# Side-chain choices in a minibinder for a YukD family protein

The target, a YukD family type VII secretion protein from Ligilactobacillus, poses a mixed chemical problem. Part of the site is a strand edge, whose backbone needs hydrogen-bond partners in a precise geometry. Beside it lies a helical surface where leucine, valine and alanine are interspersed with polar and charged side chains. A binder has to suit both at once.

Target sequence: MDEQLIRIGLKYAGTVYDLQVSKKTTLKLLAEQLGPALAVVNVNLPAKFELHLLNKALTLDENVPLQAYPLGNGDQFEVSVRKENDDDK

Starting binder sequence: SEEEIVEKIVEEIRRYAEENGIKAEIYVEKKGPGEVEVTSMLTFPDGRIIAFVFNSEGRPLIVRINAGDSEPVLRLYRFLLSLVKKYLQ

A model of the two together, with the target as the first chain:
Amino acid sequence: MDEQLIRIGLKYAGTVYDLQVSKKTTLKLLAEQLGPALAVVNVNLPAKFELHLLNKALTLDENVPLQAYPLGNGDQFEVSVRKENDDDK
Amino acid sequence: SEEEIVEKIVEEIRRYAEENGIKAEIYVEKKGPGEVEVTSMLTFPDGRIIAFVFNSEGRPLIVRINAGDSEPVLRLYRFLLSLVKKYLQ
Repeated sequence: MDEQLIRIGLKYAGTVYDLQVSKKTTLKLLAEQLGPALAVVNVNLPAKFELHLLNKALTLDENVPLQAYPLGNGDQFEVSVRKENDDDK
Repeated sequence: SEEEIVEKIVEEIRRYAEENGIKAEIYVEKKGPGEVEVTSMLTFPDGRIIAFVFNSEGRPLIVRINAGDSEPVLRLYRFLLSLVKKYLQ
């Protein structure tokens, strides 16, 4: 029925954003969409970040579609920043 | 055609926004040959925002930003979901 989208949360800077995303997307593609989507509303994600799944002991390959993993409505991700390049300012 | 579908979706968003007093700011980015990404920032008069992002491959993302669950926000959300079902699978 509504197989195209899943409803997930994105936790960033103390706020949880409600997302409806394609099951066929990947974390890499989603991260690329989130930057512009949040920037237009003055929420600035780090230039380089990762999305980490919360509440499940599951490591996701960023290039694999979400539908290949046991994810569902209500799952949450957080924005995780690797500061390696920023430390080298 | 994918371009026609994108144009129809953008047109429906603009019309809905006009009819409902919602500010629509729509950004179109060409990502490559035949690949277009559209970012729509939809702002209510009281400042609540929903972002709707999709591309020519039908990878929709809806972000609710400080939107809450008021009836006008839920109506907009349902309208966006109807566009996804109608045009983006």

In this 89-residue minibinder, strand 4 pairs with the target backbone at D18, Q20 and S22. Side chains from across the binder's sheet meet the helical surface between target L29 and V41, and binder helix 2 reaches target L5 and Q20. Every structure and every effect on binding described here is computed, not measured. Each design is compared with the parent, meaning the best design up to that point.

1. The first design carries I62L and ranks lower than the starting binder. Binder I62 sits in strand 4, where its backbone hydrogen-bonds to that of target Q20 and its side chain rests against the same residue. Leucine is the same size but branches farther from the backbone, and generally favors strands less. That may matter here, although the mutant complex is too uncertain to show what changes.

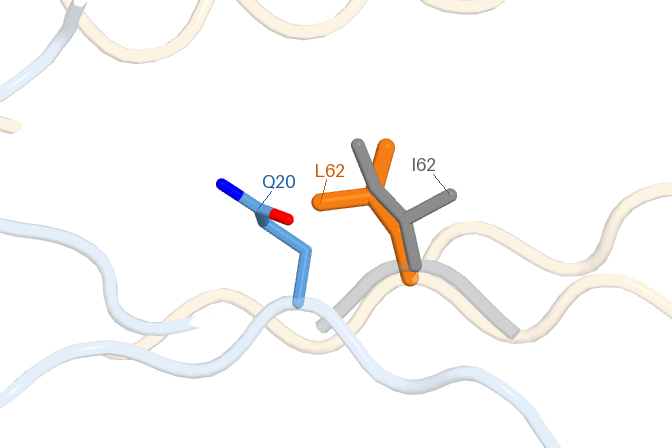
The I62L mutation beside target Q20, with the old side chain in gray, the new one in orange and the target in blue. Throughout, dashed lines are the polar contacts of just the one model drawn; the text goes by what most predictions agree on, which may be fewer bonds.

2. With L88H, the design ranks lower. Neither leucine nor histidine keeps a consistent contact with the target from this position in helix 2, yet binder V53 loses its packing against target Q33, and binder L61 against target L34. A more polar residue may disturb how the helix supports the binder's sheet, affecting the interface indirectly.

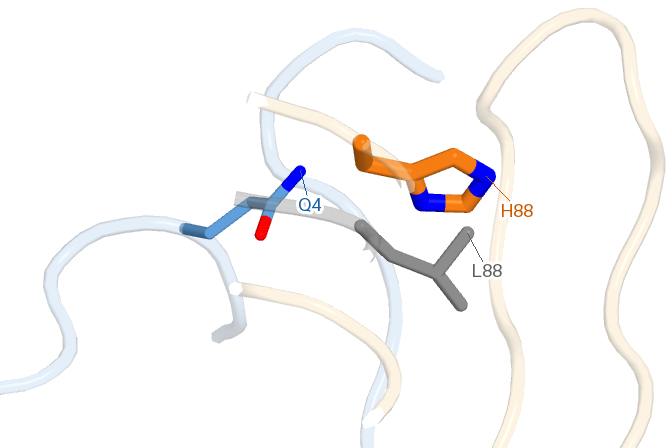
Binder mutation L88H, shown with target Q4.

3. The pair M41F/V53Y ranks below the parent. Binder M41, in strand 2, lies against target V40 and V41, while binder V53, in strand 3, meets target Q33 and A37. Two rigid aromatic rings may be too bulky for the space between sheet and helix. No reliable arrangement of the complex emerges, however, and neither mutation can be blamed alone.

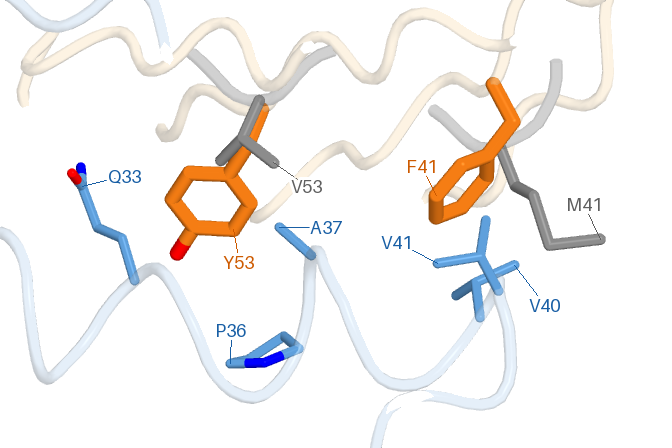
M41F/V53Y with target Q33, P36, A37, V40 and V41.

4. A51V ranks higher and becomes the new parent. The alanine in binder strand 3 only grazes target A37, whereas valine packs against both A37 and V40 of the target. Its two extra methyl groups probably fill a small nonpolar gap, and its beta-branched shape is well suited to a strand.

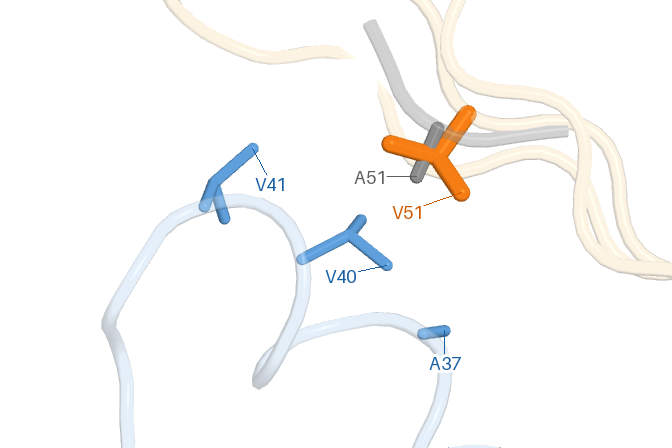
A51V with target A37, V40 and V41.

5. Adding M41K/R59I gives a higher-ranking design, and both mutations are carried forward. Binder K41 packs against target V40 as methionine does and adds a hydrogen bond to its backbone, using both its hydrocarbon stem and its amine tip. In strand 4, binder I59 retains arginine's contact with target L29 and the backbone hydrogen bond to target Q33, and also reaches target T25. Binder I62 stops packing against target Q20. Either mutation, or both, could account for the gain.

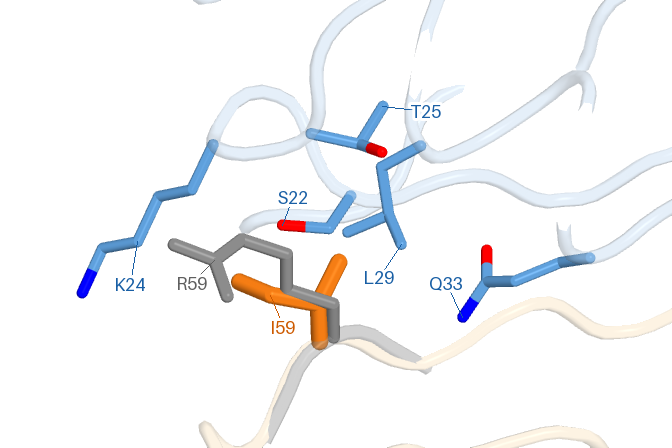
R59I with target S22, K24, T25, L29 and Q33.

6. The N55S/Y77H design ranks lower. Binder N55, in strand 3, lightly brushes target L29 and Q33, and the shorter serine has no lasting contact. In helix 2, binder Y77 packs against target Q20 and hydrogen-bonds to it, while histidine hardly reaches it. Both positions give up contact, but because they change together, the cost cannot be assigned to either.

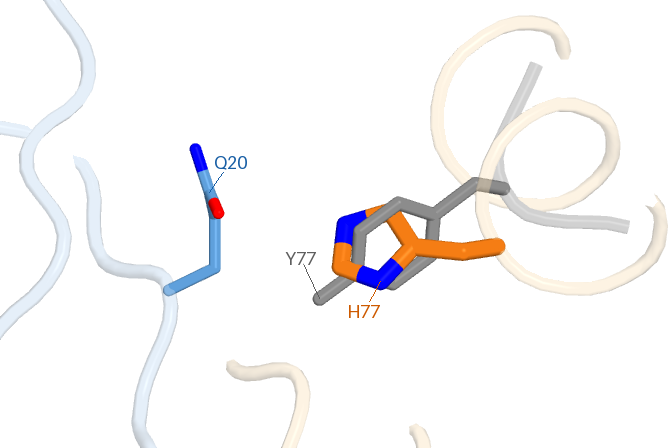
Y77H beside target Q20.

7. I5L leaves the ranking about where it is, and the parent keeps isoleucine. This position in binder helix 1 lies away from the interface, and neither residue engages the target. Exchanging one nonpolar isomer for another appears to matter little here.

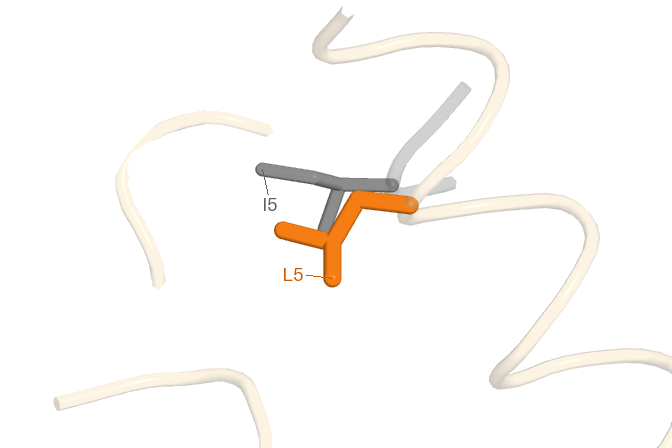
I5L, with no target residue near enough to be drawn.

8. Combining L61S/V63H in strand 4 lowers the rank. Binder L61 nestles against target L30, Q33 and L34, and serine trades that packing for a hydrogen bond to Q33. Binder H63 still touches target L19, as valine does. Nearby, binder R64 gains a hydrogen bond to target Q20 but no longer packs against target D18. The new polar interactions probably fail to repay the loss of nonpolar cover over the target's leucines, though the share of each mutation is unknown.

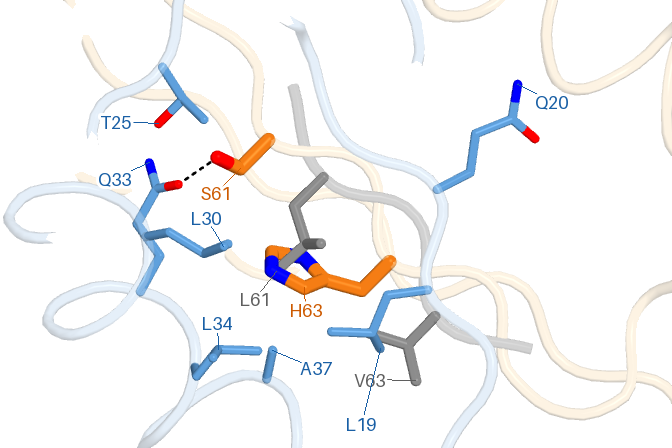
L61S/V63H with target L19, Q20, T25, L30, Q33, L34 and A37.

9. On its own, L61I ranks lower than the parent. Isoleucine keeps the contacts with target L30 and Q33 and picks up target V21, but loses target L34. Since size and hydrophobicity are nearly unchanged, shape is the likely cause: leucine carries its branch farther out, which seems to fit this part of the helix better.

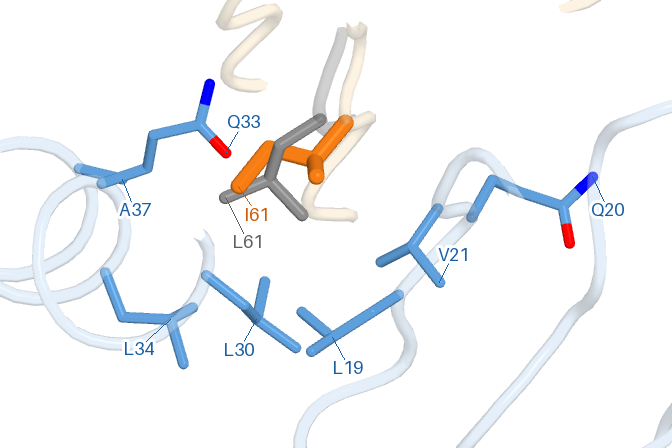
L61I among target L19, Q20, V21, L30, Q33, L34 and A37.

10. The R64K design ranks about level with the parent, so arginine stays. Both residues pair through the backbone of strand 4 with target D18 and pack against it, and both put a positive charge near the positive target R7. Lysine lacks arginine's salt bridge to target D18, which suggests that this bridge adds little to predicted binding.

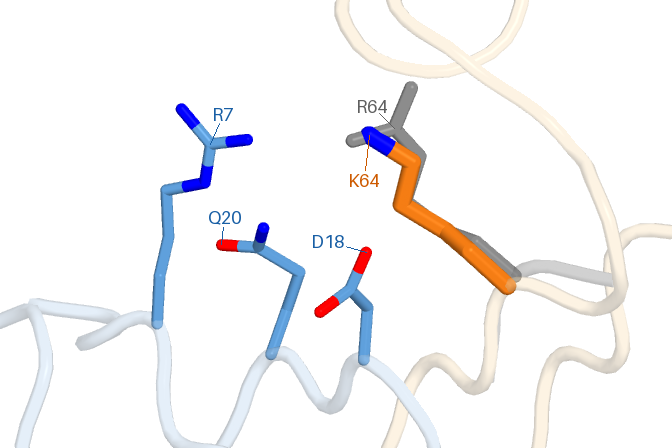
R64K with target R7, D18 and Q20.

11. E37N makes no appreciable difference to the rank and is not kept. Binder E37, in strand 2, leans on target Q33, while the shorter, neutral asparagine makes no persistent contact. Neither the glutamate's charge nor its packing appears to bring much net benefit.

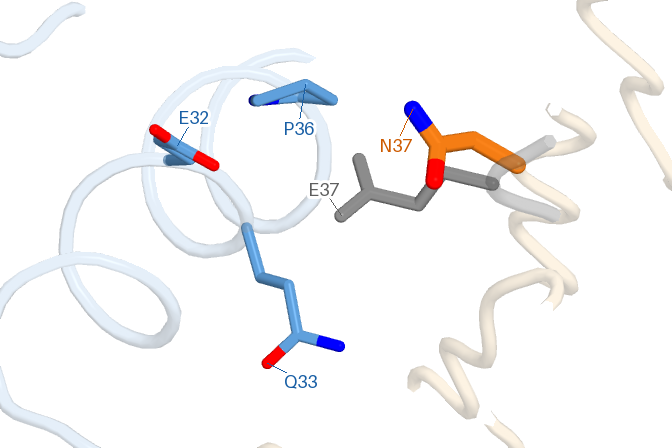
E37N with target E32, Q33 and P36.

12. At the same position, E37L ranks higher and joins the parent. The side chain's contact moves from target Q33 to target P36. A proline ring presents a hydrocarbon surface that leucine can cover without the cost of stripping water from a charge. Since asparagine also removes the charge and brings no gain, leucine's fit against the helix probably contributes.

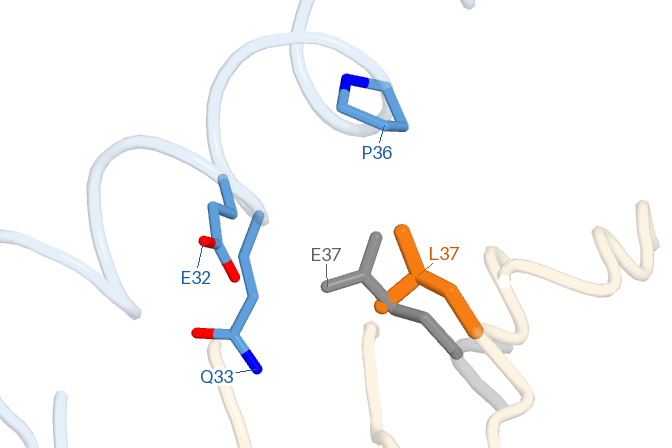
E37L with target E32, Q33 and P36.

13. L61Y ranks far lower. Tyrosine keeps leucine's contacts with target L30, Q33 and L34, loses target L19, reaches target V21 and A37, and hydrogen-bonds to the backbone of target Q33. Meanwhile, that glutamine loses both its packing with binder V53 and its hydrogen bond to the backbone of binder I59. The large ring seems to make room for itself at its neighbors' expense, so touching more of the target need not mean fitting it better.

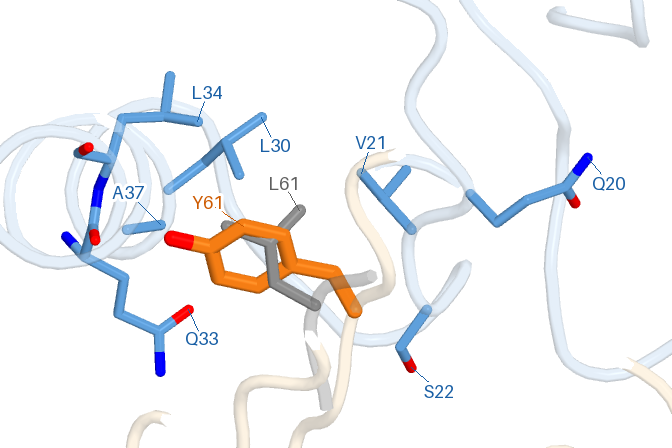
L61Y among target Q20, V21, S22, L30, Q33, L34 and A37.

14. With Y77I, the design ranks far higher and takes over as parent. Isoleucine in helix 2 gives up tyrosine's hydrogen bond and packing with target Q20, and now scarcely touches it. The gains appear elsewhere: binder I62 packs against target Q20 again, binder L37 against target Q33, and binder R64 against target R7. A compact nonpolar residue here may let the sheet settle more closely onto the target. Histidine also withdraws from target Q20 in design 6, but it is polar and comes with a second mutation.

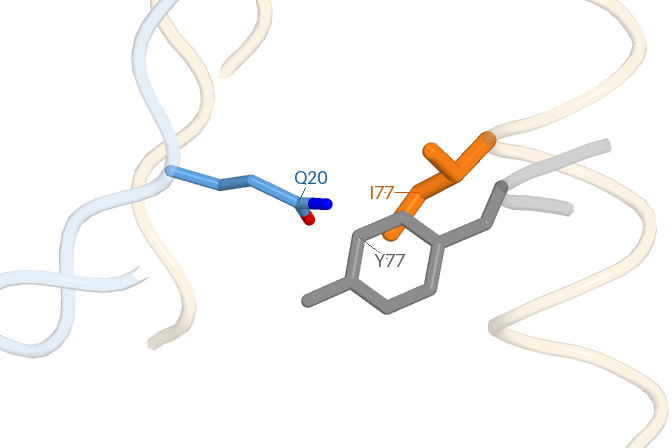
Y77I beside target Q20.

15. L37Q ranks about the same as the parent, which retains leucine. Glutamine still packs against target Q33 and exchanges the contact with target P36 for a hydrogen bond to the backbone of target E32. Binder N55 loses its packing against target L29. Position 37 therefore need not be hydrophobic: an uncharged side chain with enough reach can apparently engage the helix in either way.

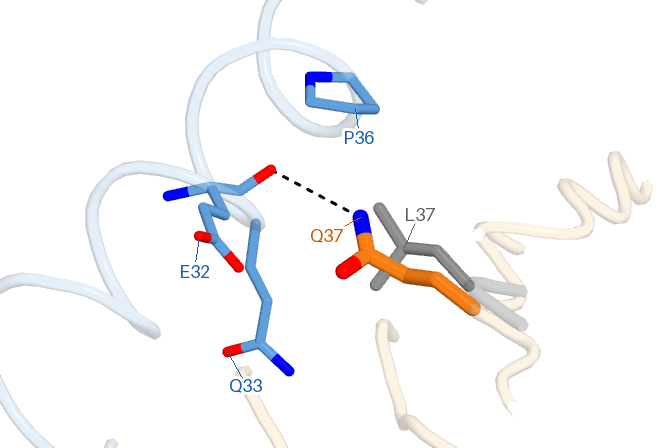
L37Q with target E32, Q33 and P36.

16. Introducing I62H moves the design lower in the ranking. The backbone hydrogen bond with target Q20 survives, but histidine does not pack against that residue. Binder L37 also parts from target Q33, and binder I65 from target V41. Together with I62L, this suggests that a beta-branched, nonpolar side chain helps hold strand 4 in position.

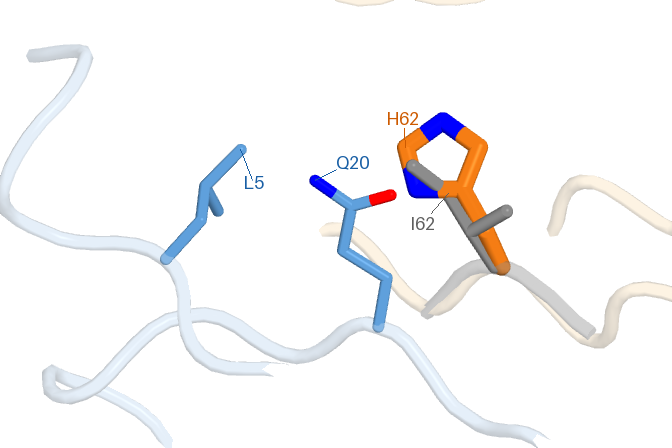
I62H with target L5 and Q20.

17. The V53E design roughly ties with the parent, and valine remains. Glutamate preserves the packing against target Q33 and A37 and adds a hydrogen bond to the backbone of A37. In exchange, binder L37, N55 and L61 lose their contacts with target Q33, L29 and L19, respectively. The local gain and the scattered losses may cancel.

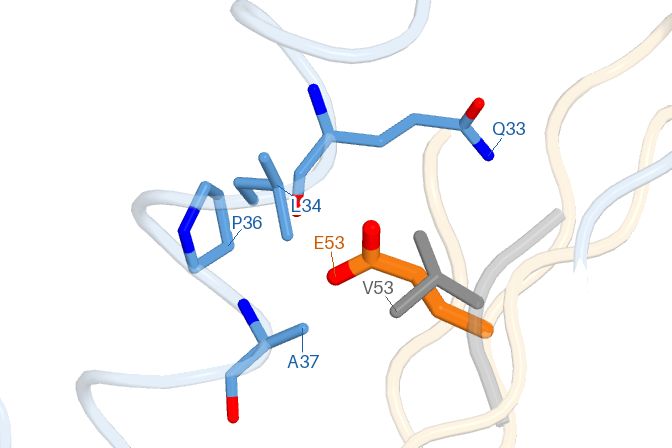
V53E with target Q33, L34, P36 and A37.

18. After I59T, the rank is essentially unchanged, and the mutation is not carried forward. Threonine is beta-branched like isoleucine and reproduces its packing against target T25 and L29, along with the backbone hydrogen bond to target Q33. Binder L37 loses target Q33 and binder N55 loses target L29, at no evident cost. Position 59 seems to tolerate a hydroxyl group when the shape is similar.

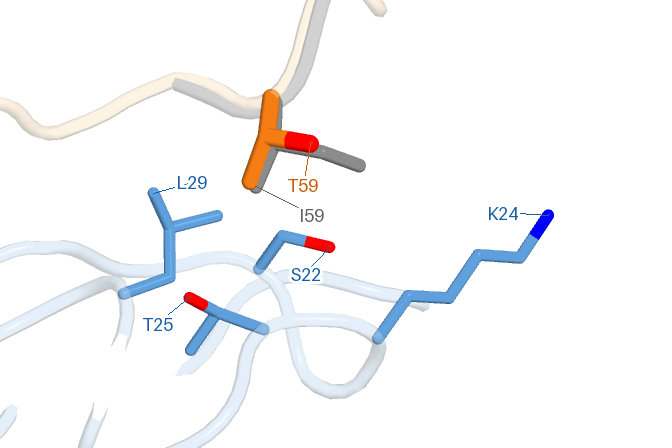
I59T with target S22, K24, T25 and L29.

19. V36F ranks on a par with the parent and is left out. Although it adjoins binder L37 in strand 2, position 36 makes no stable target contact with either side chain. Neighbors in a strand usually point to opposite faces, which may explain why the ring has little effect. Binder L37 again loses its contact with target Q33.

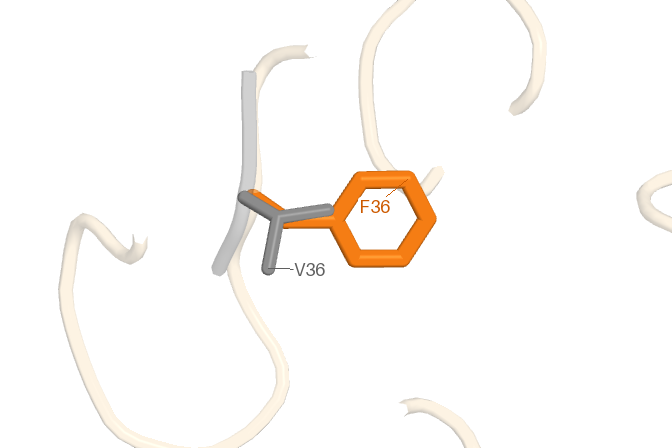
V36F, with no target residue close enough to appear.

The best design overall is design 14, which carries E37L/M41K/A51V/R59I/Y77I. It ranks far higher than the starting binder, and its interface is predicted with confidence. In that model, binder D69 also forms a salt bridge with target R7, and binder L81 rests against target L5.

Final binder sequence: SEEEIVEKIVEEIRRYAEENGIKAEIYVEKKGPGEVLVTSKLTFPDGRIIVFVFNSEGIPLIVRINAGDSEPVLRLIRFLLSLVKKYLQ

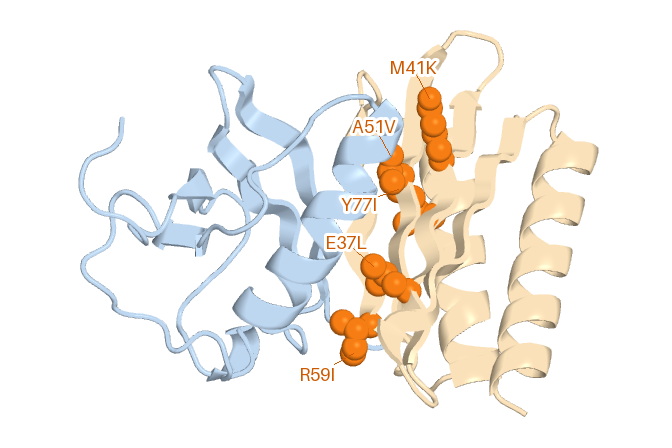
The whole final complex, with the target in pale blue, the binder in pale orange and the side chains that differ from the start as orange spheres.

Against this target, the predictions favor a binder strand that pairs with the backbone of target D18 and Q20 and carries closely fitted nonpolar side chains. Binder position 61 does best with leucine, set against target L19, L30, Q33 and L34, and position 62 with isoleucine. Even the isomer ranks lower at each. Binder V63 and I65 continue the nonpolar surface, while position 64 accepts arginine or lysine.

Across the target helix, the predictions favor valine at binder position 51, over target A37 and V40, and leucine or glutamine at binder position 37. Binder K41 and I59 are favored as a pair, with threonine an equal substitute at 59, and position 53 takes valine or glutamate. In helix 2, isoleucine at 77 is strongly preferred to tyrosine despite the lost hydrogen bond, and leucine at 88 is preferred to histidine. The changes to avoid are above all tyrosine at 61, then histidine at 62, aromatic rings at 41 and 53 together, and polar residues at 61 and 63 together. An added hydrogen bond is not expected to help when it costs the packing around it.